A tryptophan sits on the sheet that forms part of this binding site, with an arginine nearby, a cluster of aspartates to one side and a helix farther along. The target is a TY-Chap central domain-containing protein from Symbiobacterium, and its partner is a helical minibinder of 80 residues.

Target sequence: MNKAEMYYEYLKEEGYVPRYDSDGDIVFKVEGLTYLLFASEDDEPFFRLCLPNIWKVESAAERERALAAACRVNAEIKVVKLHLVEDNVWASVEMLIDPPEGFKPVFDRALKIVRLGAERFVSYMNTPVQ

Starting binder: SEDEEDARLRALGMTSVKARKKKEKRSQSPETQGGNANLFKVIDDKKAELLAKGWSLEEAEAEVRRKYAEIEAEKEKAKQ

Backbone model:
């Protein structure tokens, strides 16, 4: 069973409704939020769970604010990284897990952490800093 | 350069920079854009309200998840 199949079957077993996208990576929803779980076969220990597109940056000033907010969250919350992809902010949990099956006991925490990082980022963007 | 970085990553058995960037750019499609951002705005507004009422962070997050299911149900009805 390859890593993608292992992730897919685990998500089904846990009650999620996963689907494969065109790259063979896994997409699923939790409480309306769309998560992306990368299933790279050429980097066996690498685990990456993302909340894509949590904030659209619409100006240079907003980009500066977003970078500052991302830096704060990255320093405050373990494991998660907030980062830009083009004009959108993503939250990603990236871990090295060997053997790959070791993601199972930490998956629930990873899911909570990526959502917490995203929520903290949005809170900072919506709260004036003075 | 990205080509040099990809070679280094492959030598270490790691995901290429190009493959990662391609996937991330494709996730900018209309199907994935806007939905998460809109939901996080709703989530943040409601969480701030609950915290102001004295809820703990954990309680506020749990309640927002429950309310989100109600909000999605109302949106689906409005589309009919």

Every structure and outcome here is computed, not measured. Each trial swaps one or more binder residues in the current lead, the best design up to that point, and is judged against it.

## Position 13

How would G to Y at position 13 change the binder's engagement with the target? It leaves predicted engagement about the same. This loop glycine only brushes the target's D42 and D43, and the tyrosine finds no lasting partner. The binder's neighbouring M14 and T15 lose contacts at no evident cost, and the starting design remains the current lead.

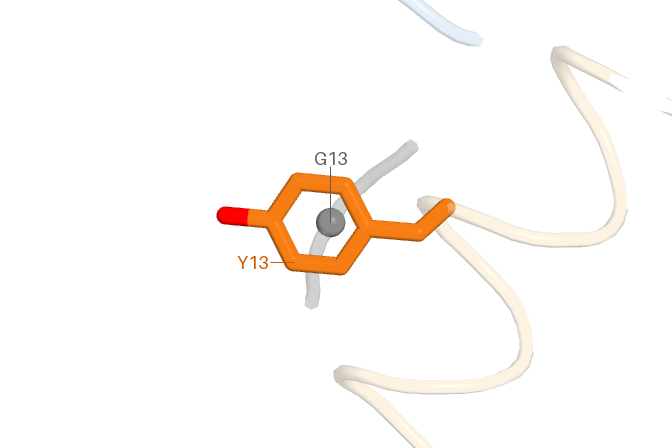
G to Y at position 13, with the old binder laid onto the new pose, the old side chain gray and the new one orange; target residues, blue in close-ups, are too distant to appear here. Here and below, any dashes link polar atoms that lie close in one sampled model; the description keeps to bonds found in a majority of the models.

## Position 23

Which direction does binding move with K to E at position 23? Upward, in the prediction. On the binder's second helix, the lysine forms salt bridges with the target's D21, D23 and D25. The glutamate has different partners, pairing with the target's R48 and resting against V85 and W90, while the binder's R10 picks up the target's D42.

Why might giving up salt bridges help? Plausibly, removing the positive charge lets this position settle beside the target's R48, which would repel a lysine. E23 is carried forward.

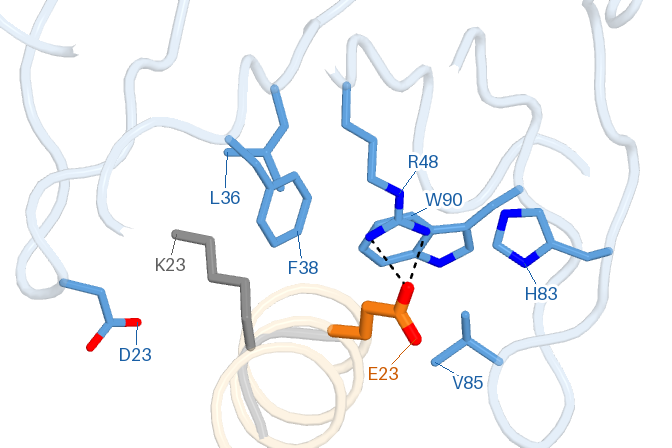
K to E at position 23, with the target's D23, F38, R48, V85 and W90.

## Position 40

Would you keep F to A at position 40 or drop it? Drop it; predicted binding suffers. From the third helix, the phenylalanine reaches a largely hydrophobic patch made by the target's L33, L51, I54, A118, E119 and V122. The alanine variant cannot be placed reliably, so its contacts are unknown, but a methyl group is probably too small to cover that surface.

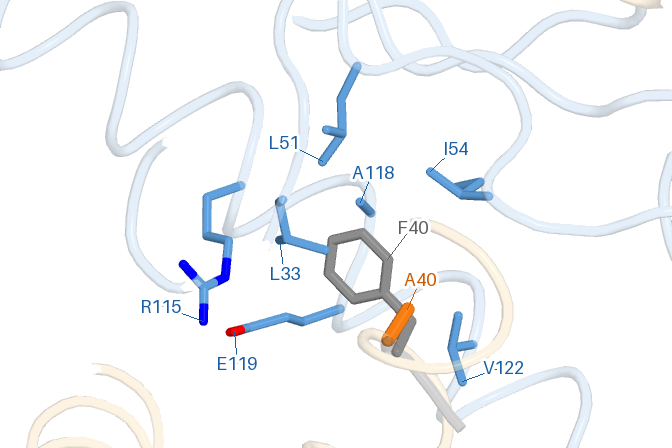
F to A at position 40, among the target's L33, L51, I54, A118 and V122.

## Positions 19, 22 and 40

Does combining A to K at position 19, K to N at position 22 and F to K at position 40 improve on the current lead? No, predicted binding declines sharply. In the current lead, A19 only grazes the target's E41, whereas K22 pairs with the target's D25, hydrogen-bonds to S40 and lies against D23 and F38. The binder's F40 fills the hydrophobic patch.

The variant yields no trustworthy pose. Burying a lysine among hydrophobic groups is usually costly, and losing a salt bridge may add to that, but we cannot divide the blame. None of these swaps is kept.

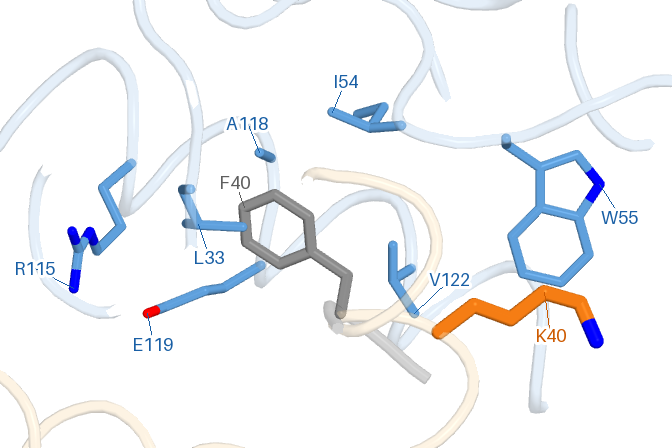
F to K at position 40, with the target's L33, I54, W55, A118 and V122.

## Position 10

Gain, loss or no change from R to Q at position 10? No real change is predicted. The arginine, on the first helix, forms a salt bridge with the target's D42. Glutamine gives that up but still hydrogen-bonds to the same residue's backbone and touches the target's D43. The charge seems dispensable, and the current lead keeps R10.

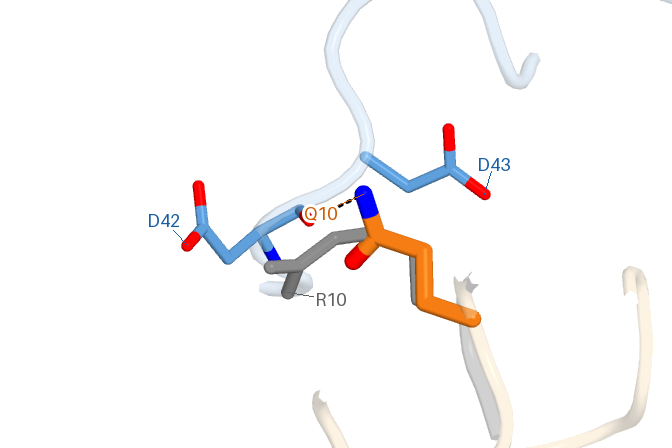
R to Q at position 10, beside the target's D42 and D43.

## Position 36

Can we order N to D at position 36 without worrying about losing binding? Yes, binding is expected to hold steady. This asparagine on the third helix hydrogen-bonds to the target's backbone at T34 and P52. Aspartate retains the T34 bond, and the binder's K22 gains salt bridges with the target's D21 and D23. Gains and losses may simply balance, and N36 stays.

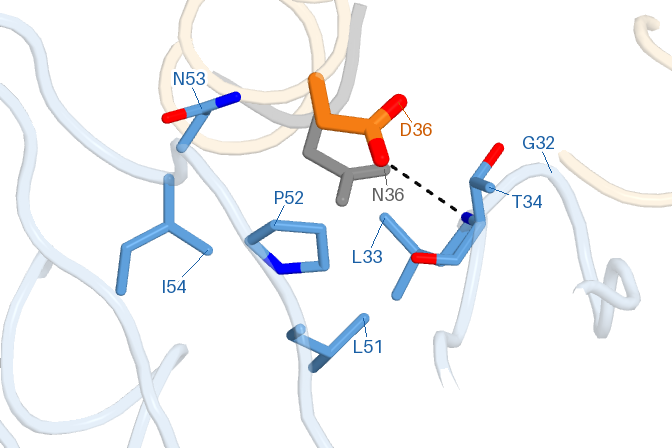
N to D at position 36, near the target's L33, T34, P52 and N53.

## Position 27

How would S to E at position 27 change engagement? It leaves modelled engagement much as it is. The serine, on the second helix, hydrogen-bonds to the target's N53 and N88. Glutamate keeps links to those residues and also reaches the target's V85, E86 and the backbone of D87. Perhaps placing a negative charge near acidic residues cancels the benefit of the added contact. The current lead retains S27.

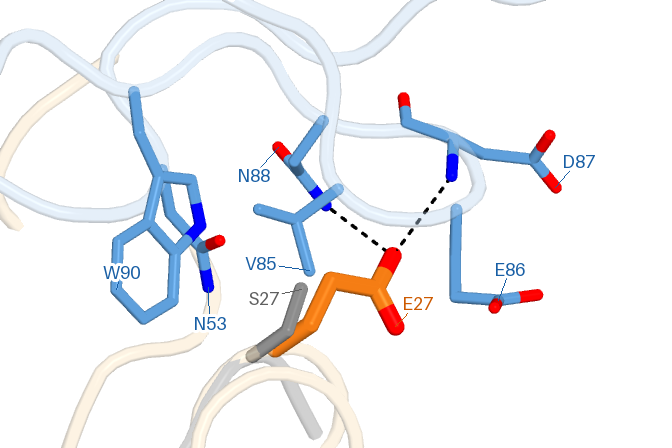
S to E at position 27, with the target's N53, V85, E86, D87 and N88.

## Position 36 again

Which way does binding move with N to V at position 36? Downward, by the computation. Valine leans on the target's L33 and I54, but its side chain cannot make asparagine's hydrogen bonds to the target backbone at T34 and P52. Recall that aspartate keeps the T34 bond and holds level. Together, the trials suggest that a polar link to the backbone matters more here than hydrophobic contact, and N36 remains.

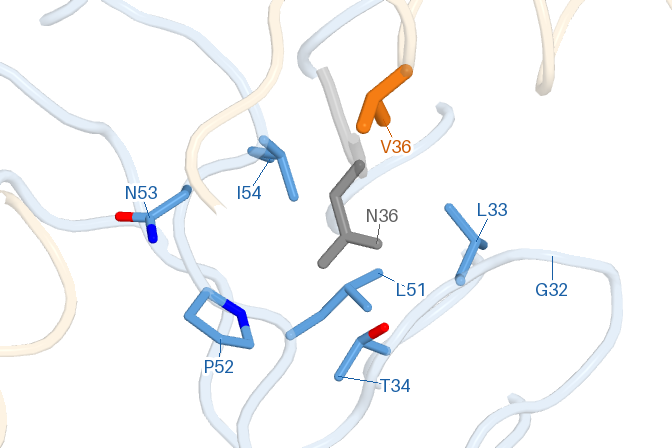
N to V at position 36, with the target's L33, T34, P52 and I54.

## Position 37

Would you keep or drop A to L at position 37? Drop it; binding is predicted to suffer. The alanine nestles against the target's I54 while its backbone hydrogen-bonds to the target's backbone at N53. Leucine trades these for contact with the target's W55. A bond between main chains needs a close approach, which the larger side chain probably prevents.

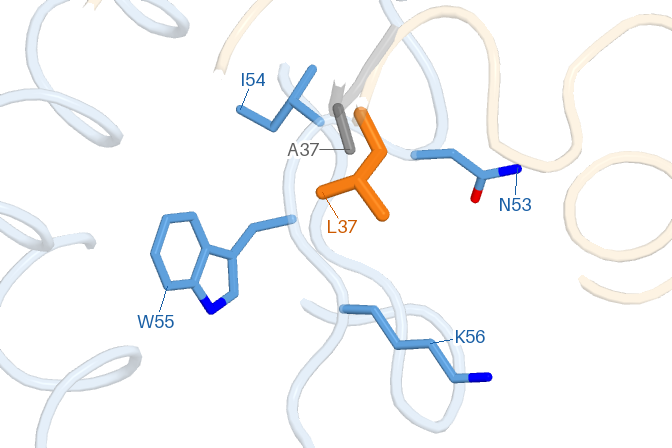
A to L at position 37, alongside the target's N53, I54, W55 and K56.

## Position 26

Compared with the current lead, does R to Y at position 26 improve binding? Yes, predicted binding improves. The arginine, on the second helix, pairs with the target's D21 and lies over L36 and W90. Tyrosine loses the salt bridge, keeps the target's L36 and W90 as neighbours, adds P52 and makes a backbone hydrogen bond to N53.

An aromatic ring likely fits this nonpolar surface better than a flexible, charged chain does. The binder's K22 also takes over the pairing with the target's D21, and its K18 bonds to the target's S40. Y26 joins the current lead.

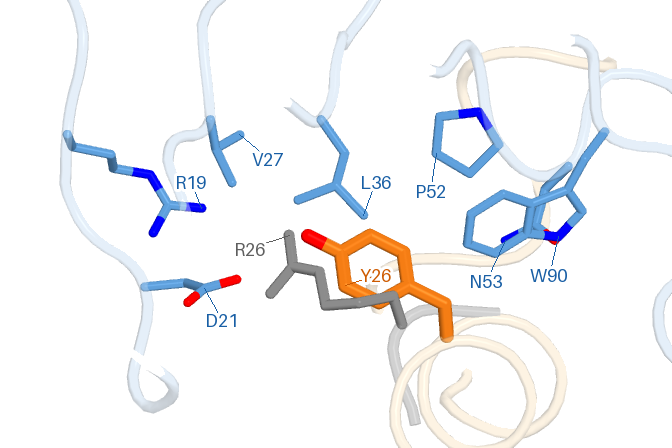
R to Y at position 26, with the target's D21, L36, P52, N53 and W90.

## Positions 39, 40 and 44

Gain, loss or no change from L to I at position 39, F to L at position 40 and D to V at position 44 together? A predicted gain. Isoleucine touches the target's G32 and L33 just as leucine does. The binder's L40 covers the phenylalanine's patch except for the target's L51. Valine gives up aspartate's hydrogen bond to the target's N126 and lies along E119, V122 and S123 of the target helix.

The binder's I43 and K47 also engage the target's E119. A more continuous hydrophobic face on the third helix may be the reason, though this trial cannot credit any single swap. All three are carried forward.

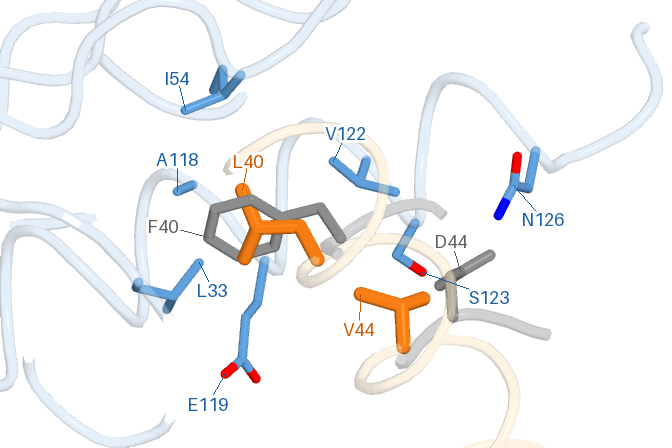
F to L at position 40 and D to V at position 44, with the target's L33, I54, E119, V122, S123 and N126.

## Position 68

Can we order Y to V at position 68 without fear of losing binding? Yes, binding is expected to improve. The tyrosine, on the fourth helix, touches the target's E31 and G32 and hydrogen-bonds to the G32 backbone. Valine retains only the E31 contact, while the binder's E72 now meets the target's G32 and pairs with K29. A smaller side chain may let the helix sit more comfortably, but the contacts do not settle the cause. V68 enters the current lead.

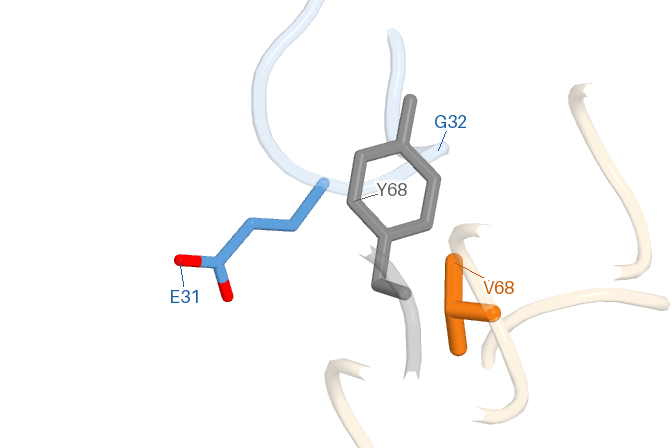
Y to V at position 68, next to the target's E31 and G32.

## Position 66

What does R to K at position 66 do to engagement? It leaves computed engagement essentially unchanged. Neither side chain makes a lasting contact with the target from this spot on the fourth helix, and the charge is preserved. R66 stays.

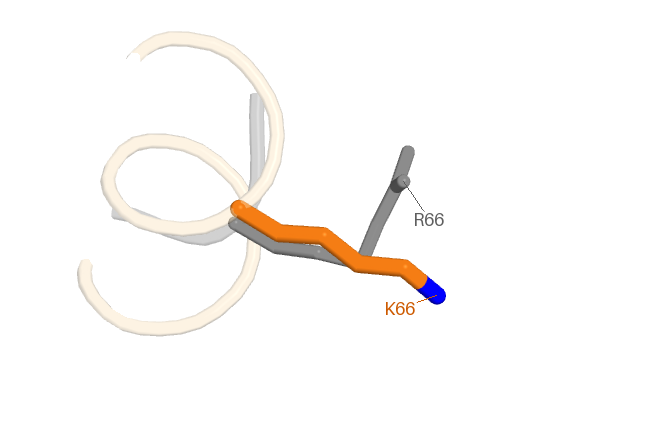
R to K at position 66, with no target residue near enough to draw.

## Positions 23, 27 and 32

Where does binding go with E to A at position 23, S to A at position 27 and T to F at position 32? Downward, in the model. The binder's A23 still touches the target's V85 and W90 but cannot pair with R48. Its A27 keeps a backbone bond to the target's N88 but loses serine's bonds to N53 and W90. In the binder's loop, F32 rests on the target's T34, P52 and N53 without threonine's hydrogen bonds to N53.

A thinner polar network around the target's N53 is a reasonable explanation, although no swap is isolated. The current lead stands.

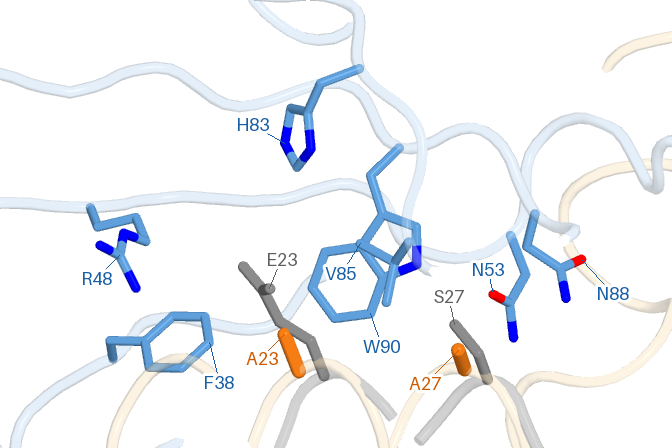
S to A at position 27 and E to A at position 23, with the target's R48, N53, V85, N88 and W90.

## Position 39

Would you keep I to L at position 39 or drop it? Either way; predicted binding hardly shifts. Each isomer sits against the target's G32 and L33, though with leucine here the binder's L40 slips away from the target's E119 and V122. Since this undoes part of the earlier triple swap, that gain probably owes more to position 40, position 44 or both. I39 remains in the current lead.

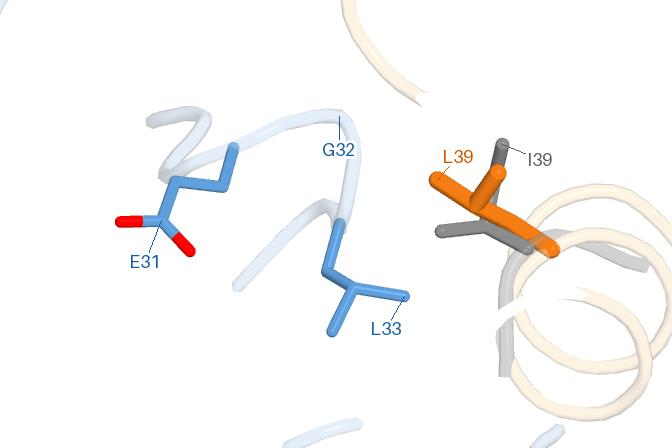
I to L at position 39, beside the target's E31, G32 and L33.

## Position 72

Does E to I at position 72 improve binding over the current lead? No, predicted binding is on a par. Isoleucine preserves the contact with the target's G32 and loses the salt bridge to K29. That bridge therefore looks optional, and is unlikely to explain the gain at position 68 by itself. E72 is retained.

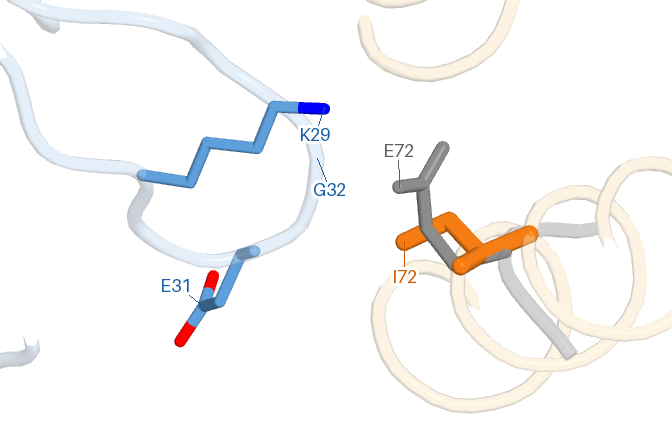
E to I at position 72, with the target's K29, E31 and G32.

## Position 23 again

Gain, loss or no change from E to V at position 23? No appreciable change in the prediction. Valine forfeits the salt bridge to the target's R48, stays against V85 and W90, and adds F38. So a negative charge does not appear essential here. What glutamate and valine share is contact with that nonpolar surface without lysine's positive charge. The current lead keeps E23.

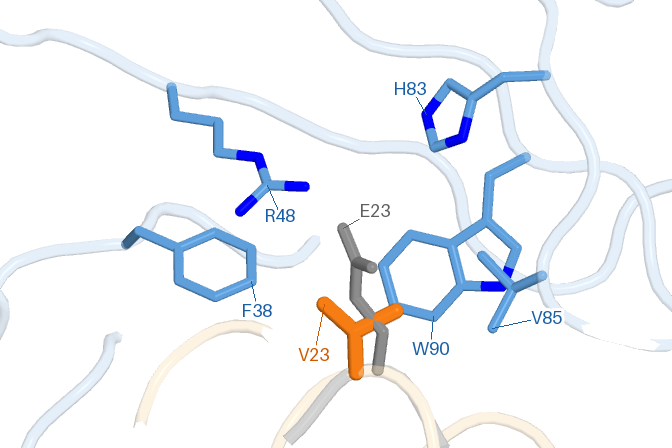
E to V at position 23, among the target's F38, R48, H83, V85 and W90.

## Position 24

Can we order E to H at position 24 without risking binding? Yes, it is predicted to hold steady. The glutamate, on the second helix, sits near the like charge of the target's E86, and histidine replaces that repulsion with a hydrogen bond. However, the binder's Q28 loses its own bond to the same residue, which may offset the benefit. E24 stays.

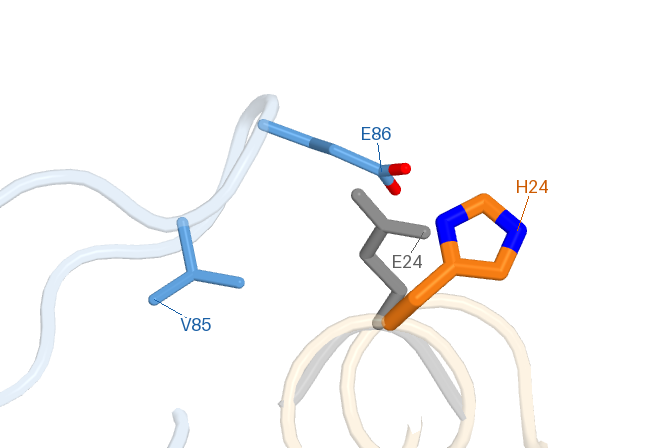
E to H at position 24, near the target's V85 and E86.

## What the target asks for

The best design overall is predicted to bind far better than the start. It carries K to E at position 23, R to Y at position 26, L to I at position 39, F to L at position 40, D to V at position 44 and Y to V at position 68.

Final binder: SEDEEDARLRALGMTSVKARKKEEKYSQSPETQGGNANILKVIVDKKAELLAKGWSLEEAEAEVRRKVAEIEAEKEKAKQ

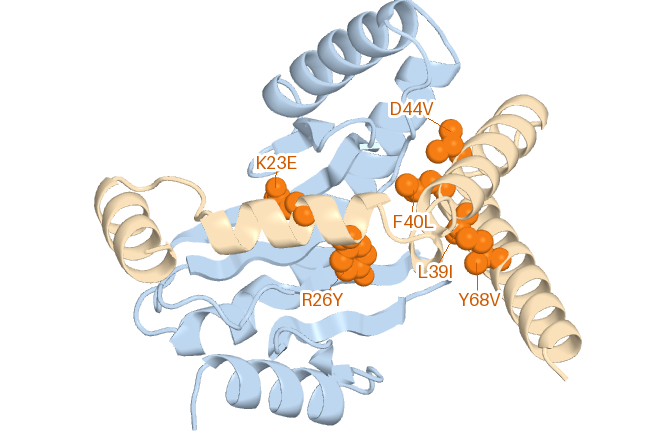
The whole final complex, with the target pale blue, the binder pale orange and the side chains that differ from the start as orange spheres.

So what do the predictions favor? On the binder's second helix, they favor glutamate or valine at position 23 against the target's V85 and W90, and tyrosine at position 26 over its L36, P52 and W90, while the binder's K22 attends to the aspartate cluster. On the third helix, they favor a sizeable hydrophobic residue at position 40, best seen as leucine together with valine at position 44, and accept isoleucine or leucine at position 39. On the fourth, valine does better than tyrosine at position 68.

Between the hydrophobic patches, the predictions favor close hydrogen bonding to the target around T34 and N53: asparagine or aspartate at position 36, a small alanine at position 37 and, less certainly, polar side chains at positions 27 and 32. They are indifferent to the swaps tried at positions 10, 13, 24, 66 and 72. They argue against lysine at position 23, valine at position 36, bulk at position 37, and a tiny or, probably, a charged side chain at position 40.